Binding a DUF7878 domain-containing protein with a minibinder

The target is a DUF7878 domain-containing protein from Propionibacterium acidifaciens.

Target sequence: MIVEFKFFDLSTTQIPERSEVGYLIGVEASLVISDHGLVILNEPTFPVLELAWSLGHWTASSPLHDFEFESLDYEEIGVVSIKSHNNKWVVSSCFNPTVSSAPYEREVIFTSIANFIGRLYHELKQTESDAATMLESAFKLL

Starting binder: MRRGRDRWESPVGRFRVRLYMKASRELGLSSEELKRVARPVVRENRDRVSDAEELSEEELEEIVDEAIEQVEERLEEEQ

A model of the two together, with the target as the first chain:
């Protein structure tokens, strides 16, 4: 298996208004990021749409820089980080600083991200299609 | 140092959401602009808002209105 971005209990009940910013802060789920069972991050009520949005834009950027999640709702930068090490990429979290993923090829990391975005898009499409629309450009870029 | 997400049930969480929505609507700020100029304002007002857990909705909105002015000041300093 590869690095997995799994989420549970997706909720849209806290969307404060029907706007881009409102969706980014209001679409939540429990998020578990793991590498072969090693838990890198385990956060309840995480802004999963904001993360997916940020990751989608990151994968499309040129040149590809290190990713450090900068969230509207967390004061900490790097609750999710994806950083290069010798032409490979390591997933980590500032909330669990003694743990990180193994180093993976970029394509492996991109596959993990595509699975996350694709699943989130599919589930949001069923319940909050306007919020899901935000992921269409990111989804197509993968 | 605080860790983690302030829940929207909390005073700080309520303040943050109200500030972000008002700044987005009234100042036209994107999510990236909010991160740059509104997040620091939330941090600066954290203790004030968290100590005021018994504030009414009207009092909270007054604090938000003051914070909007602080956001505007940060925007002007970036010009």
């Amino acid at each position: 298996m590869i690095v997995e971005f799994k989420f549970f209990d997706l909720s849209t009940t806290q969307i404060p208004e029907r706007s881009e910013v409102g969706y980014l802060i209001g679409v939540e789920a429990s998020l578990v990021i793991s590498d072969h069972g090693l838990v890198i991050l385990n956060e309840p009520t995480f802004p999963v749409l904001e993360l997916a949005w940020s990751l989608g834009h990151w994968t499309a950027s040129s040149p590809l820089h290190d990713f450090e999640f900068e969230s509207l709702d967390y004061e900490e930068i790097g609750v999710v980080s994806i950083k290069s090490h010798n032409n490979k990429w390591v997933v980590s979290s500032c909330f669990n600083p003694t743990v990180s993923s193994a180093p993976y090829e970029r394509e492996v990391i991109f596959t993990s991200i595509a699975n996350f975005i694709g699943r989130l898009y599919h589930e949001l499409k069923q319940t909050e299609s306007d919020a899901a629309t935000m992921l269409e450009s990111a989804f197509k870029l993968l | 140092m605080r860790r983690g997400r302030d829940r929207w049930e909390s005073p700080v969480g309520r303040f943050r959401v109200r500030l972000y929505m008002k700044a987005s609507r009234e100042l036209g700020l994107s999510s990236e602009e909010l991160k740059r100029v509104a997040r620091p304002v939330v941090r600066e007002n954290r203790d004030r808002v968290s100590d005021a857990e018994e504030l009414s909705e009207e009092e909270l909105e007054e604090i938000v209105d003051e914070a909007i002015e602080q956001v505007e000041e940060r925007l002007e300093e970036e010009q």

All structures and binding outcomes here are computed predictions, with no experimental measurements behind them.

With R16A and R39Y, the predicted affinity of the binder falls sharply. R16, in helix 1, hydrogen-bonds to the backbone of target L72 and lies against D73. R39, in helix 2, forms a salt bridge with target E70 and bonds to the S71 backbone. The variant cannot be placed reliably, plausibly because this acidic loop needs positive partners, though the effects of the mutations cannot be separated. The starting design remains the running best.

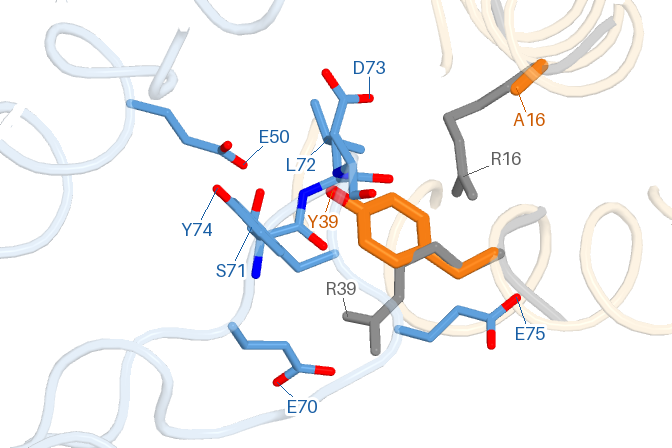
R16A and R39Y overlaid on the earlier pose near target E70 to E75, with old side chains gray, new ones orange and target residues blue. Dashes in these pictures mark polar contacts in a single prediction; only those that persist from model to model count as bonds in the text.

The L34Y/K35L variant shows greatly reduced predicted binding. In helix 2, L34 nestles against target V21 and L72, while K35 pairs with target E50 and hydrogen-bonds to the E70 backbone. No dependable pose emerges. Tyrosine may crowd the hydrophobic patch, and leucine cannot make lysine's polar bonds; either could contribute.

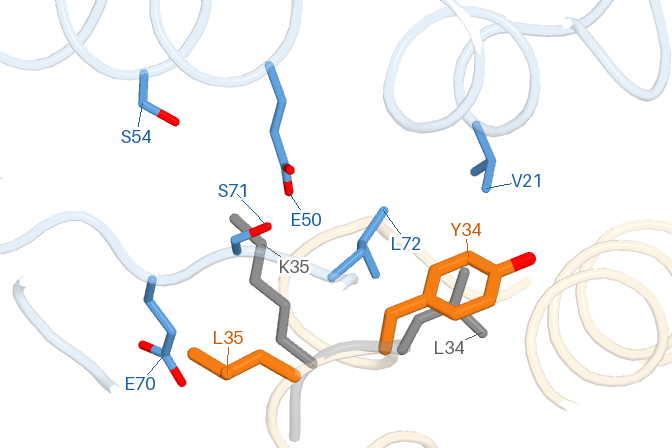
L34Y and K35L overlaid on the earlier pose near target V21, E50, E70 and L72.

In this binder, V17M with L29I reduces predicted binding. V17, in helix 1, touches target P16 and I25, whereas methionine keeps only I25. Loop residue 29 loses a marginal contact with target V21, and binder R3 loses its bond to the target F95 backbone. A longer side chain may fit position 17 poorly, but it is not tested alone.

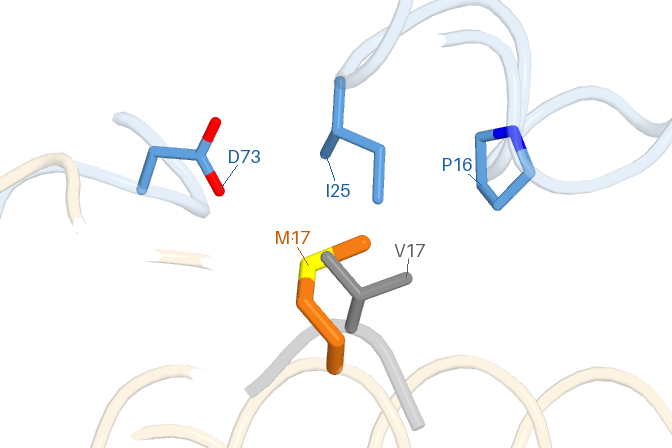
V17M beside target P16, I25 and D73.

In the presence of W8H and V17T, modelled binding appears enhanced. W8, in the N-terminal loop, rests against target Q14 and E28. Histidine keeps Q14, reaches I25 and hydrogen-bonds to E28. Threonine, similar in shape to valine, stays against target P16, while binder R16 trades its backbone bond for a salt bridge with target D73. The added polar pairing may explain the gain, though neither mutation can take sole credit. Both enter the running best.

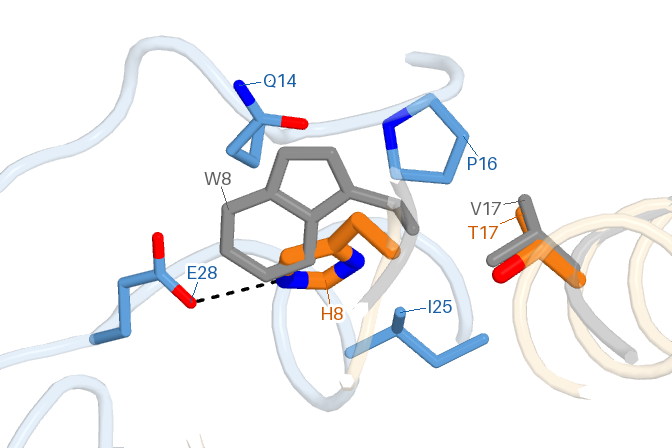
W8H and V17T with target Q14, P16, I25 and E28.

M21A is predicted to weaken binding. From helix 1, methionine spreads across target P16, E17, V21 and G22, while alanine reaches only E17. Binder K35 also loses its salt bridge to target E50. A long, flexible nonpolar side chain probably covers this surface in a way that a methyl group cannot.

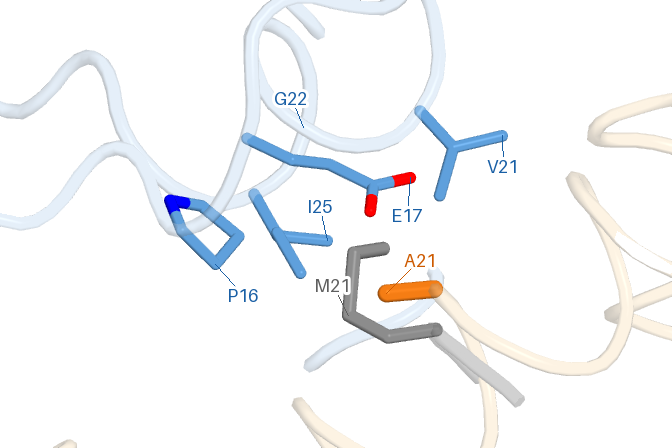
M21A with target P16, E17, V21, G22 and I25.

Incorporating R46Y is expected to leave affinity about the same. R46, in helix 2, forms a salt bridge with target E75, and tyrosine finds no lasting contact. The ion pair seems to add little, as is common where water competes for the charges. The running best keeps R46.

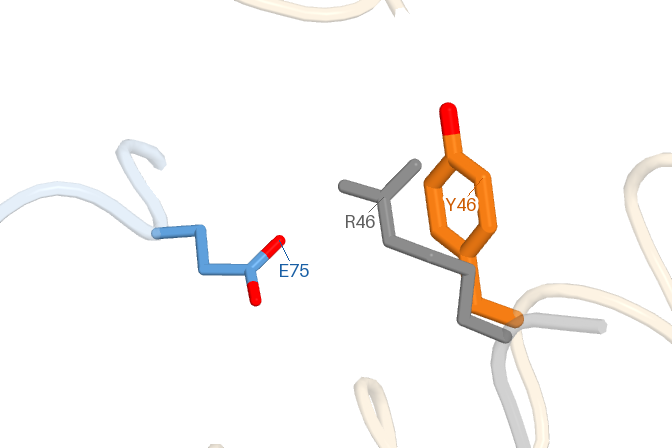
R46Y beside target E75.

With R16H and R39M, computed affinity drops steeply. H16 only grazes target L72 and gives up the D73 salt bridge. M39 lies against target S71 and L72 but loses the E70 salt bridge and the backbone hydrogen bond. As in the first step, removing both arginines is costly, suggesting that at least one supplies an important charge or hydrogen bond.

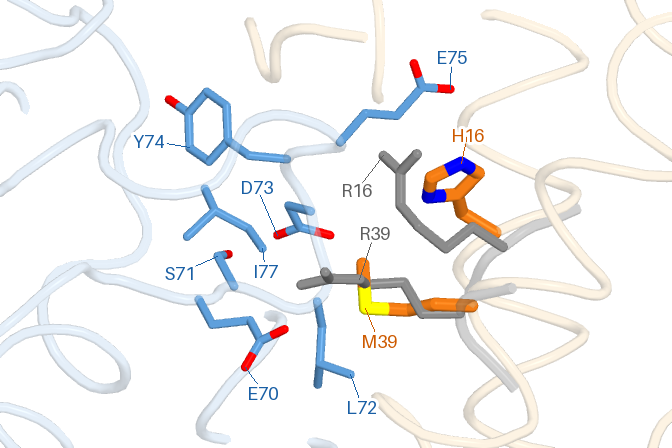
R16H and R39M along target E70 to E75.

The R25E variant shows essentially unchanged predicted binding. In helix 1, a salt bridge with target E17 gives way to neighbouring negative charges, and binder K35 loses target E50. Meanwhile, binder R2 and R3 pair with target E43 and E75, respectively. These gains may offset the losses, or the E17 bridge may matter little. R25 is retained.

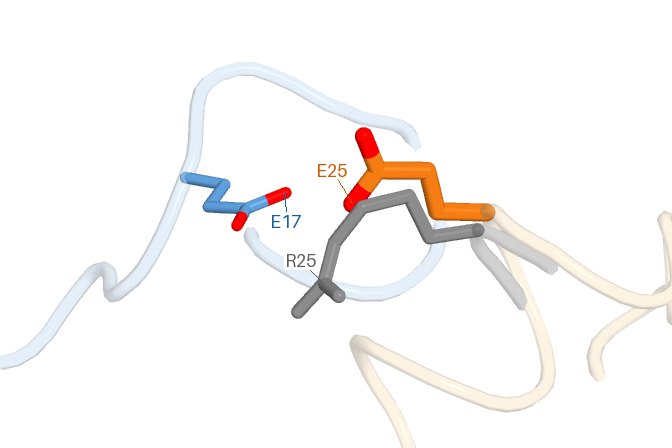
R25E beside target E17.

In this binder, R2K does not appreciably alter predicted binding. In this comparison, the arginine near the N-terminus has no persistent partner, and lysine merely brushes target E76. Exchanging positive side chains at such a loosely engaged position would be expected to change little. R2 stays.

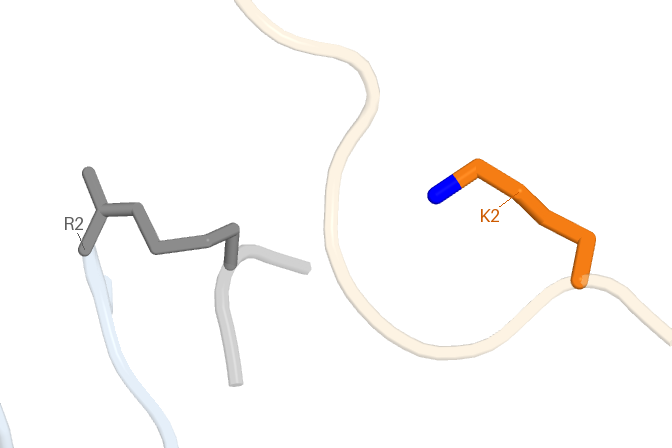
R2K with the old binder overlaid on the new pose and no target residue close enough to draw.

In the presence of R43S, predicted binding appears stronger. R43, in helix 2, makes only glancing contact with target E75, whereas serine hydrogen-bonds to it. A short hydroxyl side chain apparently suits the spacing better than a long one, even one of complementary charge. S43 joins H8 and T17 in the running best.

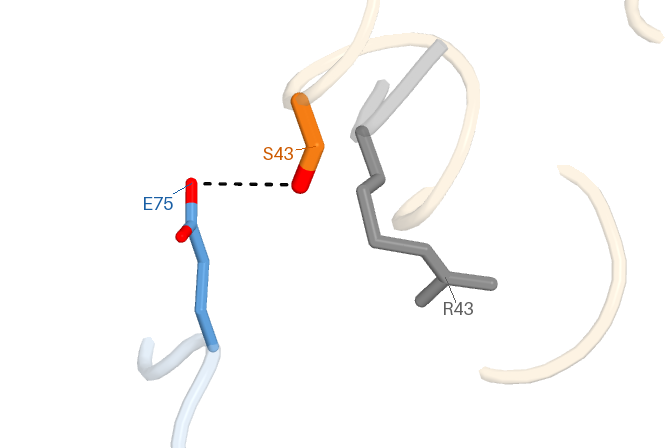
R43S beside target E75.

K35H weakens modelled binding. Histidine preserves the contacts with target E70, S71 and L72 and adds a bond to the L72 backbone, but loses the E50 salt bridge. Binder R39 gains contact with target E75, while binder H8, E9 and L34 lose contact with I25, Q14 and L72, respectively. Since the E50 bridge also vanishes with R25E at no net cost, the wider loosening may matter as much as the missing charge.

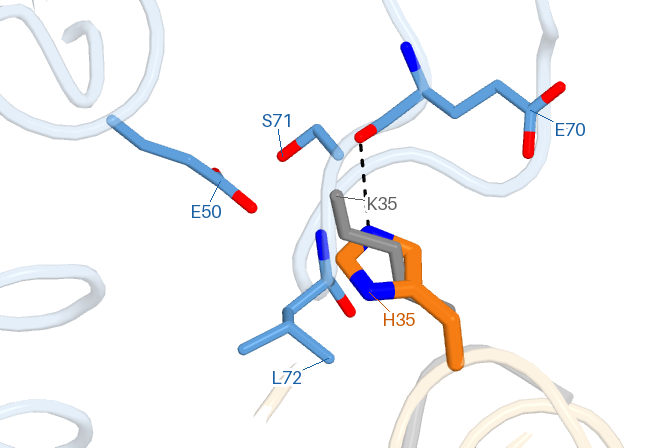
K35H with target E50, E70, S71 and L72.

Incorporating S31M is predicted to reduce affinity. S31, in helix 2, lightly touches target V21, L24, W53 and L72, and methionine settles against L24, W53 and L72. The contacts look favorable and do not explain the loss.

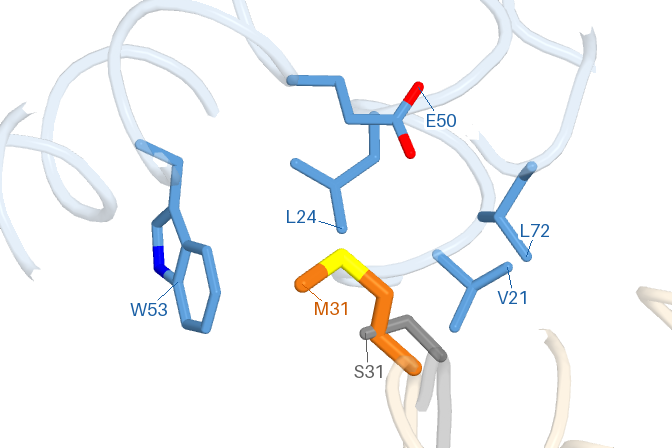
S31M among target V21, L24, E50, W53 and L72.

With E9G and R46Y, predicted affinity falls. The binder's loop loses the hydrogen bond from E9 to target Q14, and position 46 again gives up target E75. R46Y alone is neutral before S43 is introduced, so E9G is the likelier cause. Glycine may also leave the loop too flexible.

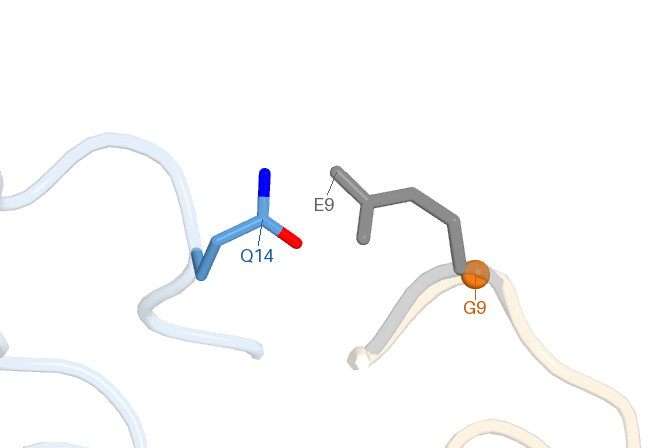
E9G beside target Q14.

The R16W variant shows reduced binding in the model. Tryptophan lies against target I25 and D73 but cannot form arginine's salt bridge with D73. New contacts from binder R5 to target E28 and binder S24 to target V21 do not compensate. This single mutation suggests that charge serves position 16 better than bulk, consistent with the alanine and histidine variants.

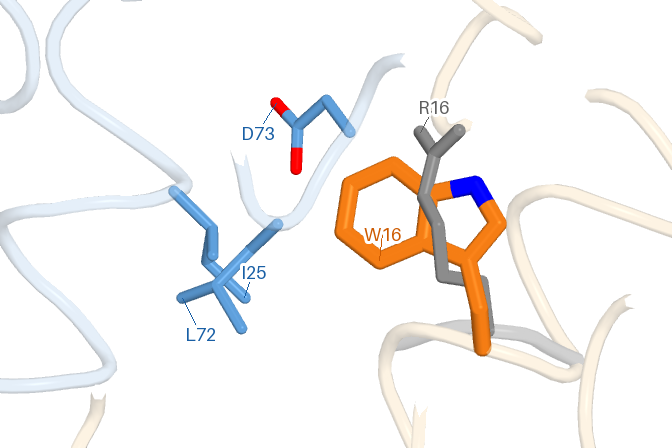
R16W with target I25, L72 and D73.

In this binder, R2N with R5V lowers computed affinity. In the running best, R2 now pairs with target E43 and touches F95. R5 bridges target E28 and D73, hydrogen-bonds to the I25 and T45 backbones, and lies against P47 and Y74. Neither replacement holds a stable contact, and binder H8 loses its bond to the target I25 backbone. The extensive R5 network is plausibly the larger loss, although this step does not isolate it.

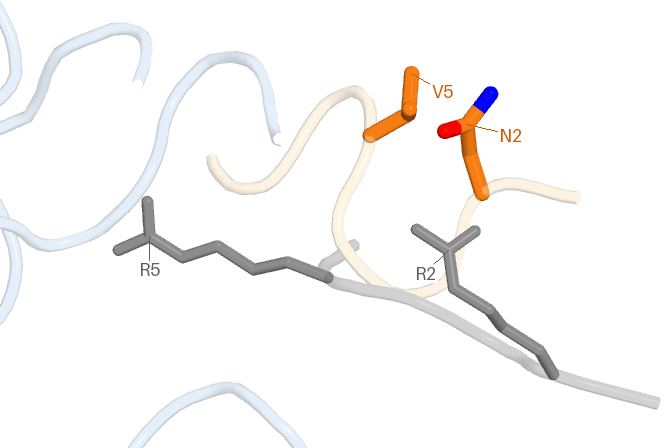
R2N and R5V with the old binder overlaid on the new pose and no target residue near enough to draw.

In the presence of H8Y and R25Y, predicted binding appears greatly diminished. Y8 retains histidine's hydrogen bonds to target E28 and the I25 backbone, but shifts its nonpolar contact from I25 to E28. Y25 loses target E17, and binder E9 loses target Q14. The tolerance for R25E hints that the larger ring at position 8 is responsible, but tyrosine at 25 could have its own cost, and the contacts do not fully explain so large a drop.

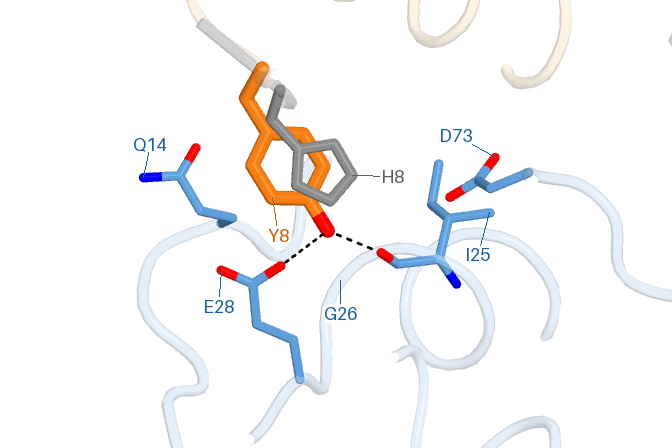
H8Y with target Q14, I25, G26, E28 and D73.

The best design overall carries W8H, V17T and R43S. It has a confidently modelled interface and is predicted to bind far better than the starting design.

Final binder: MRRGRDRHESPVGRFRTRLYMKASRELGLSSEELKRVARPVVSENRDRVSDAEELSEEELEEIVDEAIEQVEERLEEEQ

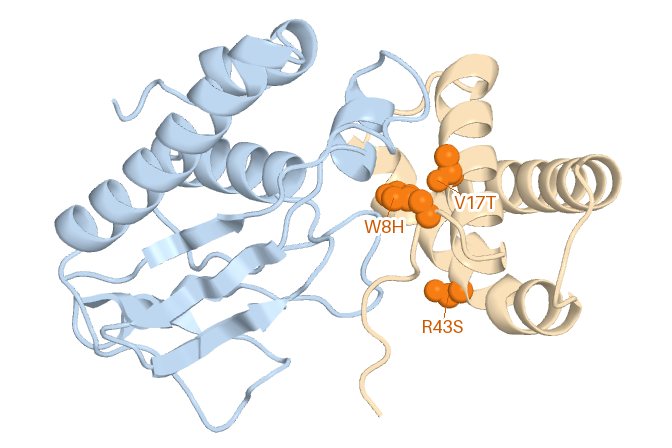
The final complex, with the target pale blue, the binder pale orange and side chains that differ from the start shown as orange spheres.

For this target, the predictions favor positive side chains facing its acidic residues: binder R5 at target E28 and D73, R16 at D73, K35 at E50 and R39 at E70. The evidence is most direct for R16 and K35, which are changed singly. Between the charges, the target's nonpolar surface around P16, V21 and L72 is met by the binder's long M21, aliphatic L34 and aromatic Y20, the last of which is never varied.

The predictions also favor modestly sized polar residues: H8 at target E28, paired with the compact T17 at P16; S43 at E75; and probably E9 at Q14. Binder R25 and R46 appear more dispensable despite their salt bridges. The changes to avoid are removing the central positive charges, shortening M21, and adding bulk at positions 16 and 31, or possibly at 8, 17 and 34, simply to gain contact.